The target is a Retrotransposon Copia-like N-terminal domain-containing protein from Camelineae.

Target sequence: MSTSSEAVVVPNSTSLLNVNMSNVTKLTANNFLMWRRQVHALLDGYDLAGYLDGSVAEPDATVTVQGVTSTNPAHKQWKRQDKLIYSGLIGAISVSVQPLLSKATTSAQIWTKLLDTYANPSRGHKQQLREQIKQWKKGSRSD

Starting minibinder sequence: SPSYESFLYRQMMSNLRQFRRNYRAAGGGEASREARRMLQDFLDDLLQDDDEELRAAAREFLRSVQ

The predicted pose of the binder on its target:
Amino acid sequence: MSTSSEAVVVPNSTSLLNVNMSNVTKLTANNFLMWRRQVHALLDGYDLAGYLDGSVAEPDATVTVQGVTSTNPAHKQWKRQDKLIYSGLIGAISVSVQPLLSKATTSAQIWTKLLDTYANPSRGHKQQLREQIKQWKKGSRSD
Amino acid sequence: SPSYESFLYRQMMSNLRQFRRNYRAAGGGEASREARRMLQDFLDDLLQDDDEELRAAAREFLRSVQ
């Protein structure tokens, strides 16, 4: 089932995937829709897009069986996969945009912040209202 | 162990190398300083991971950018 995608199965690590994003045009303020489409398609092709929208949820860090609490192996696996996706995403985002993401520590937090900033229609409506207010105050802002 | 799993180390190093290329291409200024802080926070998180390959990738990256 080999594919022509950017990710390659390696013999001893079929449980983790690193999606190569080095050929994705870096995100700037002007290309979000195209960037989003490319990145989502890459991750979706490996069934990893759920890390972006949260449908692959972070498991509990511990599990309790018959009163014994221990570390949850699924949580470690999820965290490692998310760190690979997270670092790939950051590498595909220009440095000029990265400060927007300074509080984001997971791939879903990156994705949500970008959607809220560039694509969310309710944010666009609020932005239109803010532009009207700025026009009323225009003379004092350019100091 | 890093000897038989080196996949995670190599993949994280590949992603971190992309950070370095982007970082070196950026000019100075406030956006660059904030992006540098974000990268440092990510590296600090890797250094605290219980996986030795992630810690080793972060240490090697820090050494390579000095």

All structures here are computed models, and the changes in binding are predictions that no experiment has checked.

The first mutant carries F42L, in the binder's second helix, where Phe42 rests against target Tyr86 and Ser87. The replacement is predicted to destabilize the complex severely, and the starting design is retained. No reliable bound arrangement emerges for the mutant, but leucine probably cannot cover this patch as a broad aromatic ring does.

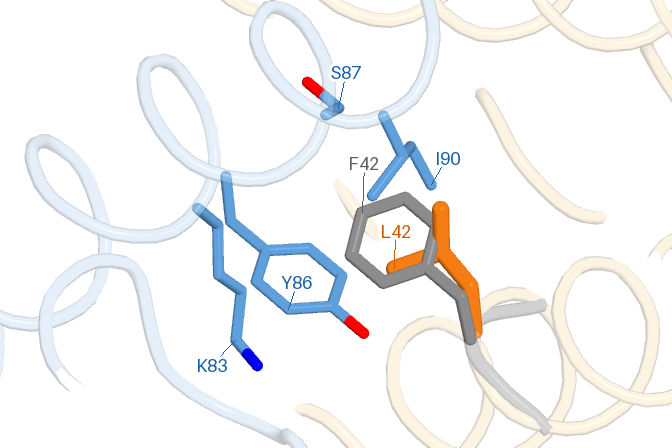
F42L is shown with the old side chain in gray, the new one in orange, and target Lys83, Tyr86, Ser87 and Ile90 in blue. In every panel, a dashed line is a polar contact in that particular model; the description keeps to bonds found in a majority of the models.

Y4F removes the hydroxyl from a first-helix tyrosine that only grazes target Asn12. It is predicted to be harmless but no improvement, and is not kept. Phe4 has no persistent partner, suggesting that the hydroxyl matters little. Binder Phe19 also loses contact with target Ser87, at no apparent cost.

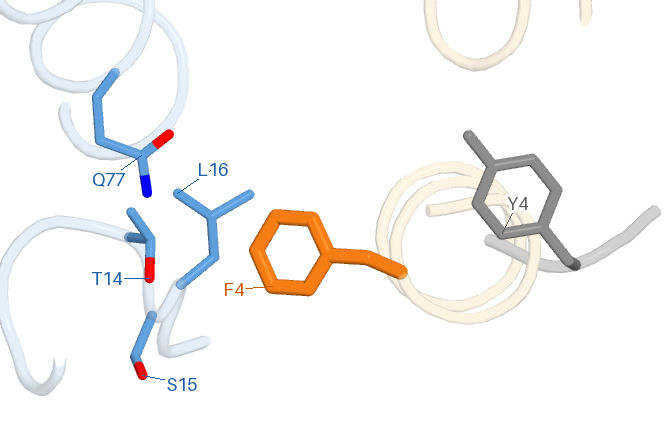
Y4F is shown near target Thr14, Ser15, Leu16 and Gln77, with the old binder overlaid on the new pose.

E5T replaces a first-helix glutamate that makes no lasting contact with the target. Predicted affinity is essentially unchanged, so Glu5 stays. Threonine also finds no partner, which probably explains why losing the charge has so little effect.

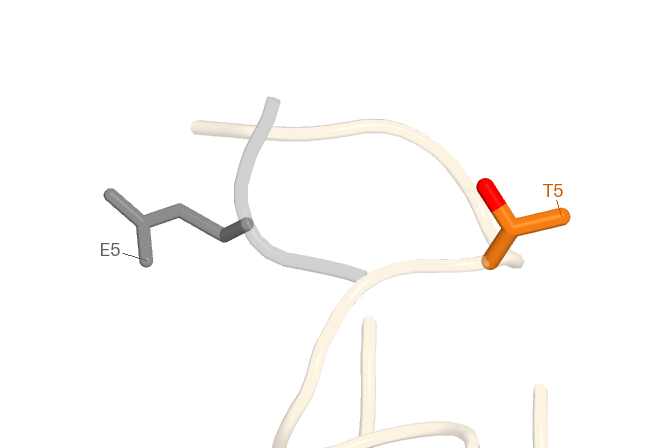
E5T is shown with the old binder overlaid on the new pose and no target residue close enough to draw.

Q18R alters a first-helix glutamine that lies against target Gly91. This mutant is predicted to bind more tightly and becomes the best design so far. Arg18 keeps the Gly91 contact and also reaches target Ser22. No salt bridge appears, so the benefit may come from length more than charge.

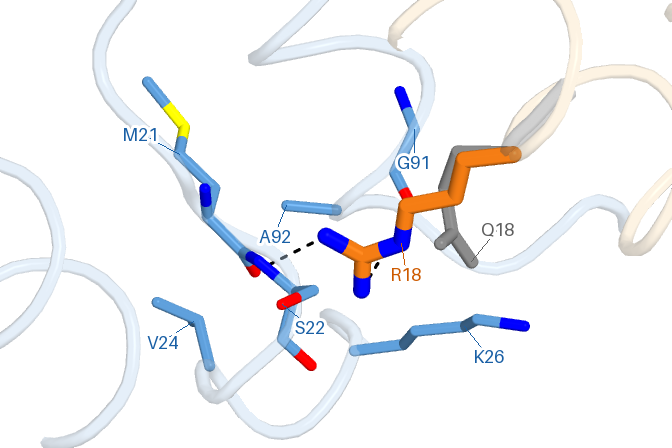
Q18R is shown with target Met21, Ser22, Lys26 and Gly91.

The next mutant combines F19Y, in the first helix, with D51H, in the loop after the second. Binder Phe19 touches target Ile90, while Asp51 forms a salt bridge with target Arg80. The pair is predicted to be very harmful and is discarded. Tyr19 keeps Ile90 and hydrogen-bonds to target Gln98, and His51 touches Arg80 without the salt bridge. Binder Asp50 takes up a bridge to Arg80, while binder Leu8 loses contact with it. Either a hydroxyl in a nonpolar site or the lost charge could be responsible.

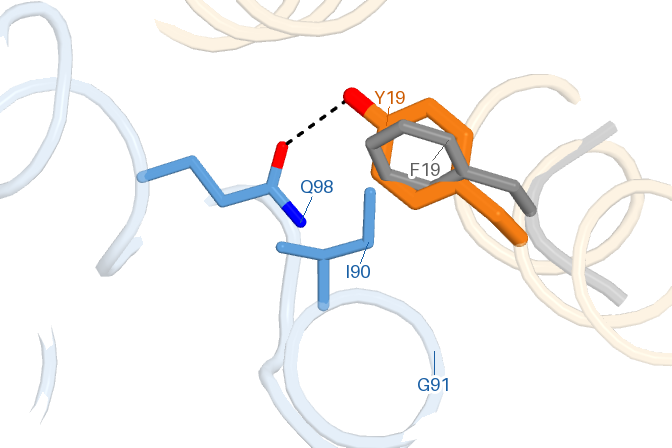
F19Y is shown with target Ile90, Gly91 and Gln98.

A26V enlarges a first-helix alanine that sits against target Val95. It is expected to reduce affinity, and Ala26 is retained. Val26 still meets Val95, but binder Asn22 loses a contact with target Lys26, while binder Leu46 gains one with target Lys83. The branched side chain may shift the helix at a point where alanine already fits.

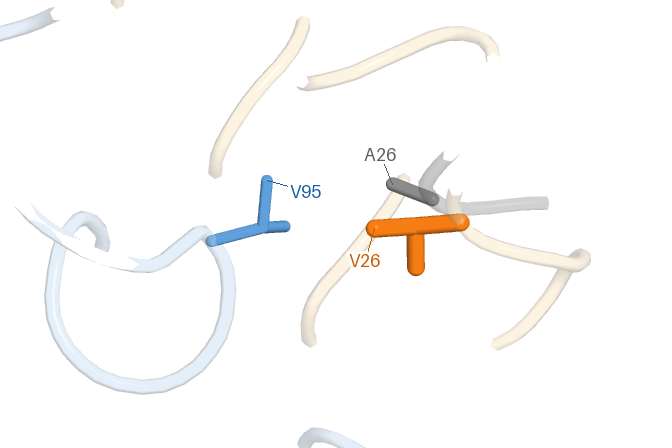
A26V is shown beside target Val95.

A31V makes the same replacement in the second helix, where Ala31 lightly brushes target Val95 and Ser96. The predicted effect is neutral, and it is not adopted. Val31 makes fuller contact with Val95, and binder Asp49 gains a salt bridge to target Arg80. There seems to be room for the extra bulk here, but little reward for it.

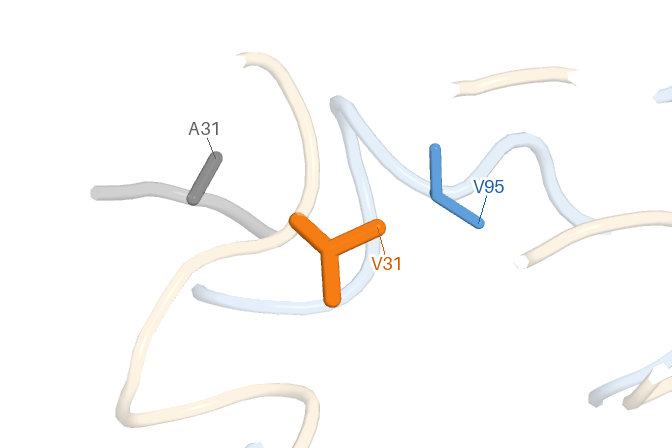
A31V is shown beside target Val95, with the old binder overlaid on the new pose.

N15D changes a first-helix asparagine that lies against target Ser87 and hydrogen-bonds to target Asn18, Ser87 and the Leu84 backbone. The mutant is predicted to bind far more weakly and is dropped. Its placement on the target is too uncertain to assign contacts. Aspartate has nearly the same shape, so the likely problems are the missing hydrogen-bond donor and a negative charge within the interface.

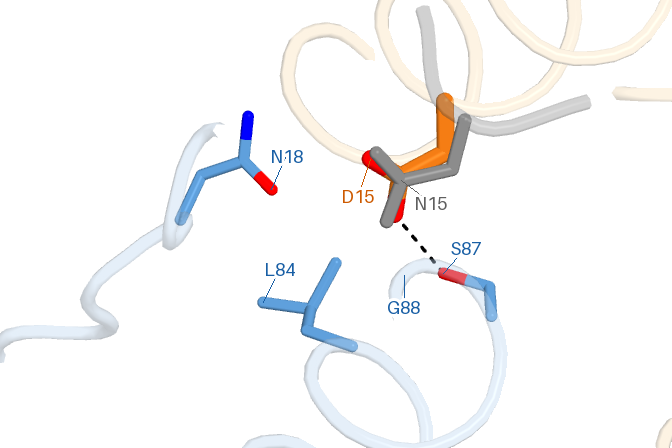
N15D is shown with target Asn18, Leu84, Ser87 and Gly88.

N15E puts glutamate in place of the same hydrogen-bonding asparagine. This too is predicted to destabilize the complex greatly, and Asn15 stays. Again there is no dependable model of the bound state. A longer acidic side chain apparently cannot stand in for an amide that both donates and accepts hydrogen bonds.

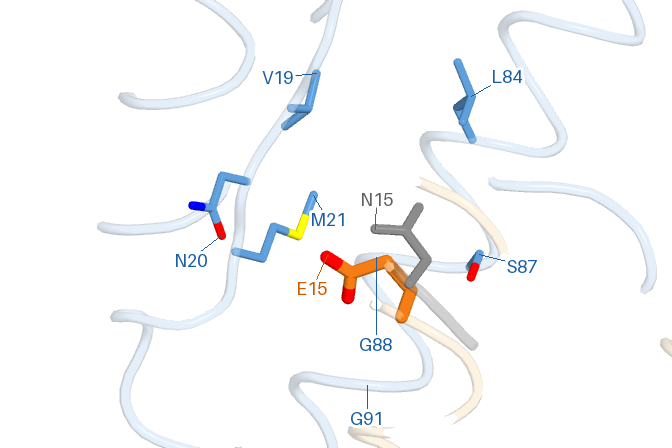
N15E is shown with target Asn20, Met21, Leu84, Ser87 and Gly88.

R18Q and S32A are made together. Binder Arg18 touches target Ser22 and Gly91, whereas Ser32, in the second helix, only skims target Val95. The combination is predicted to be harmful and is not kept. Gln18 reaches only Gly91, Ala32 remains marginal, and binder Asn22 loses its hydrogen bond to target Lys26. Given the earlier result for Q18R alone, removing the arginine is the likelier cause.

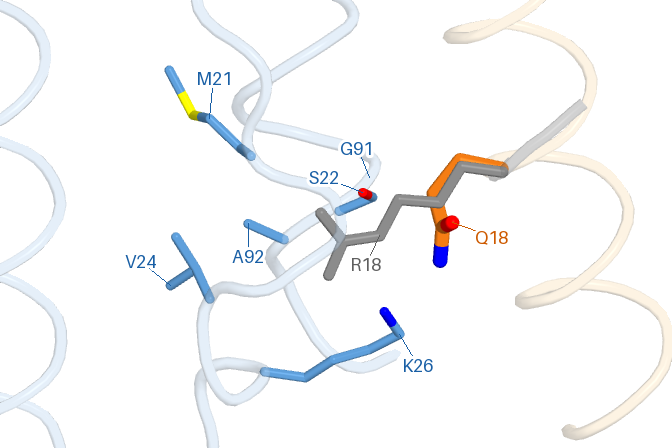
R18Q is shown with target Met21, Ser22, Lys26 and Gly91.

M38I replaces a second-helix methionine in contact with target Gln98 and Leu101. It is expected to enhance affinity and joins Q18R in the best design so far. Ile38 keeps both partners, while binder Met12 gains contact with target Ser87 and binder Arg18 with target Met21. The less flexible hydrophobic side chain may let the helices settle more closely onto the target.

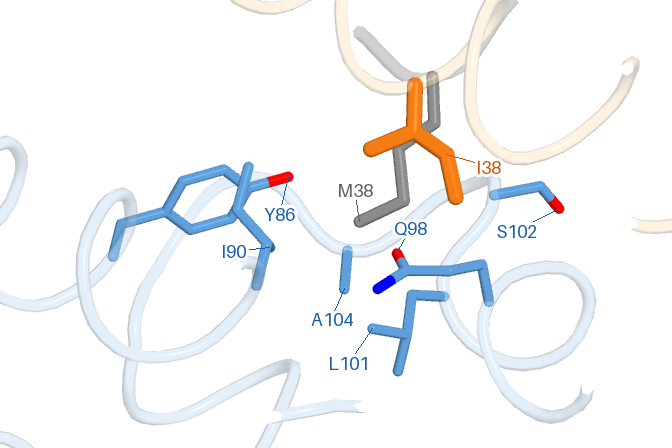
M38I is shown with target Tyr86, Ile90, Gln98, Leu101 and Ser102.

D41E lengthens a second-helix aspartate with no regular partner on the target. It is predicted to be harmless, without benefit, and is set aside. Glu41 just reaches target Lys103, while binder Arg18 loses its contacts with target Met21 and Gly91. The longer acid forms no salt bridge, which may be why it adds nothing.

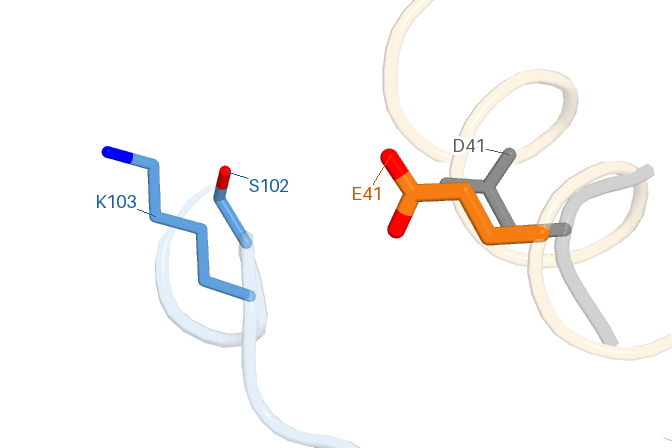
D41E is shown with target Ser102 and Lys103.

Another mutant pairs Y9F, in the first helix, with D41R. Neither Tyr9 nor Asp41 consistently touches the target. The pair is predicted to stabilize the complex, and both replacements are carried forward. Phe9 remains without a partner, but Arg41 lies against target Thr105 and hydrogen-bonds to target Tyr86 and the backbone of Ser102 and Ala104. Binder Phe7, Tyr23 and Glu34 gain contacts with target Asn18, Val95 and Ser102, respectively, while binder Asn15 loses its bond to target Leu84 and binder Arg18 its contact with target Met21. Arginine's reach is a plausible explanation, but neither replacement is tested alone.

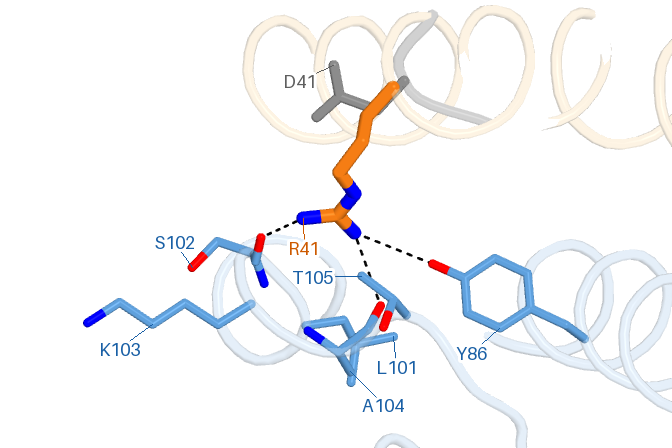
D41R is shown with target Tyr86, Ser102, Ala104 and Thr105.

P2D replaces a proline at the start of the first helix that has no stable target contact. Predicted binding stays about the same, and Pro2 remains. Asp2 also stays clear of the target. Binder Phe7 loses target Leu16, Leu17 and Asn18, while binder Tyr4 bonds to the Leu16 backbone and binder Phe9 meets target Arg80, suggesting that this end can rearrange at little cost.

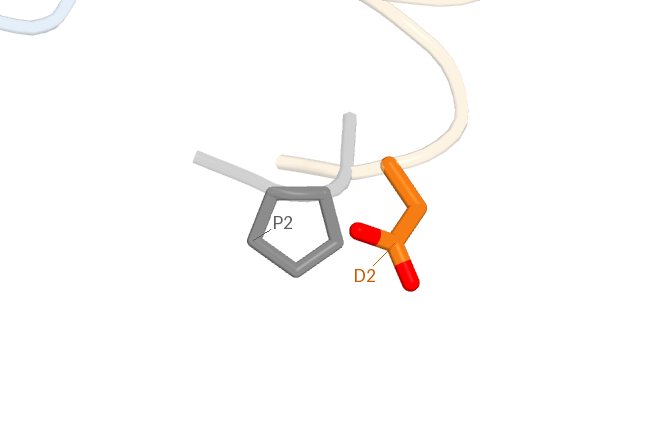
P2D is shown with no target residue close enough to draw.

Y4E and F19L change two first-helix residues: Tyr4, which has no firm contact, and Phe19, which now touches target Ile90 and Gln98. Together they are predicted to be neutral, and neither is kept. Glu4 finds no partner, and Leu19 retains only Ile90. Binder Asn15 regains its bond to target Leu84, while binder Phe7 and Asp51 lose some contacts. A nonpolar side chain against Ile90 may suffice, even without a ring.

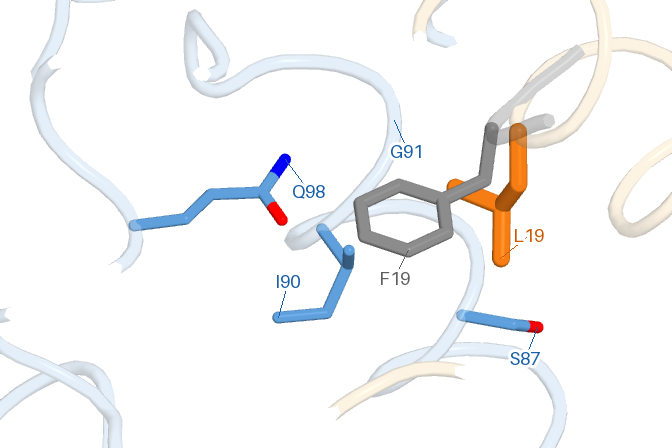
F19L is shown with target Ser87, Ile90, Gly91 and Gln98.

Y4F is next paired with R41Q, changing the unengaged Tyr4 and the arginine that contacts target Tyr86, Ser102, Ala104 and Thr105. The mutant is predicted to bind about as tightly as the best design so far, which stays unchanged. Phe4 grazes target Ser15, and Gln41 keeps none of the arginine's contacts. Binder Asn15, Leu16 and Asp49 gain contacts with target Gly88, Ser87 and Lys79, respectively, while binder Phe7 and Asp51 lose some. The gains may compensate, or the Arg41 hydrogen bonds may matter less than they appear to.

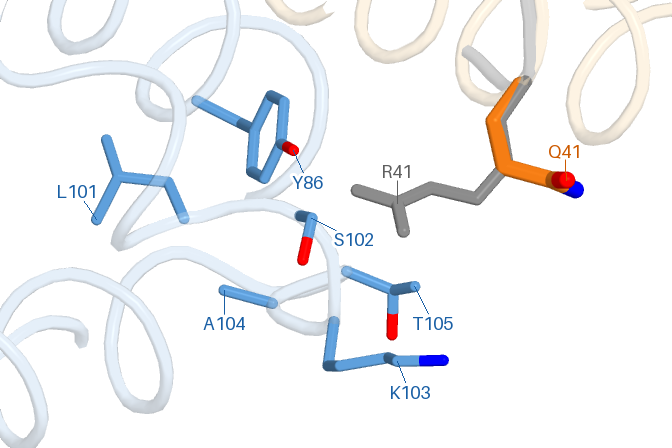
R41Q is shown with target Tyr86, Ser102, Ala104 and Thr105.

The best design overall carries Y9F, Q18R, M38I and D41R, and is predicted to bind far more tightly than the starting design.

Final sequence: SPSYESFLFRQMMSNLRRFRRNYRAAGGGEASREARRILQRFLDDLLQDDDEELRAAAREFLRSVQ

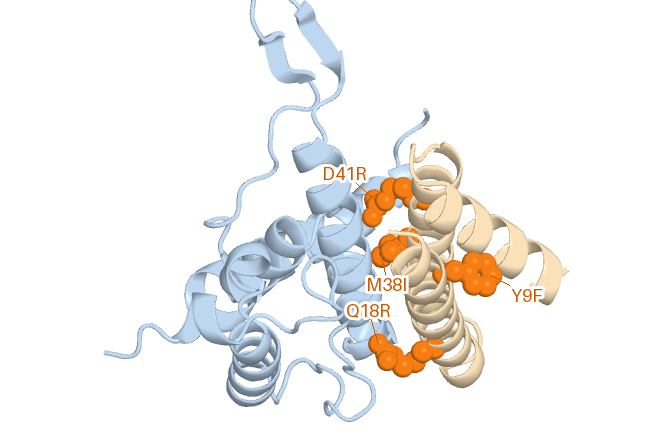
The final complex is shown with the target in pale blue, the binder in pale orange and the side chains that differ from the start as orange spheres.

The predictions favor a binder anchored by an amide, Asn15, hydrogen-bonded to target Asn18 and Ser87, and an aromatic ring, Phe42, against target Tyr86 and Ser87. Around these they favor a long arginine at position 18 near target Ser22, isoleucine at 38 against target Gln98 and Leu101, a small alanine at 26, and phenylalanine or leucine at 19 against target Ile90. Binder Leu8 and Met12 cover target Leu84, and binder Asp45, Asp49 and Asp51 pair with target Lys83 or Arg80, although none is varied alone. Phe9 and Arg41 are favored as a pair, but the arginine does not appear essential, and the replacements tried at 2, 4, 5 and 31 make little difference. The predictions argue against an acid at 15, leucine at 42, valine at 26, and Tyr19 combined with His51.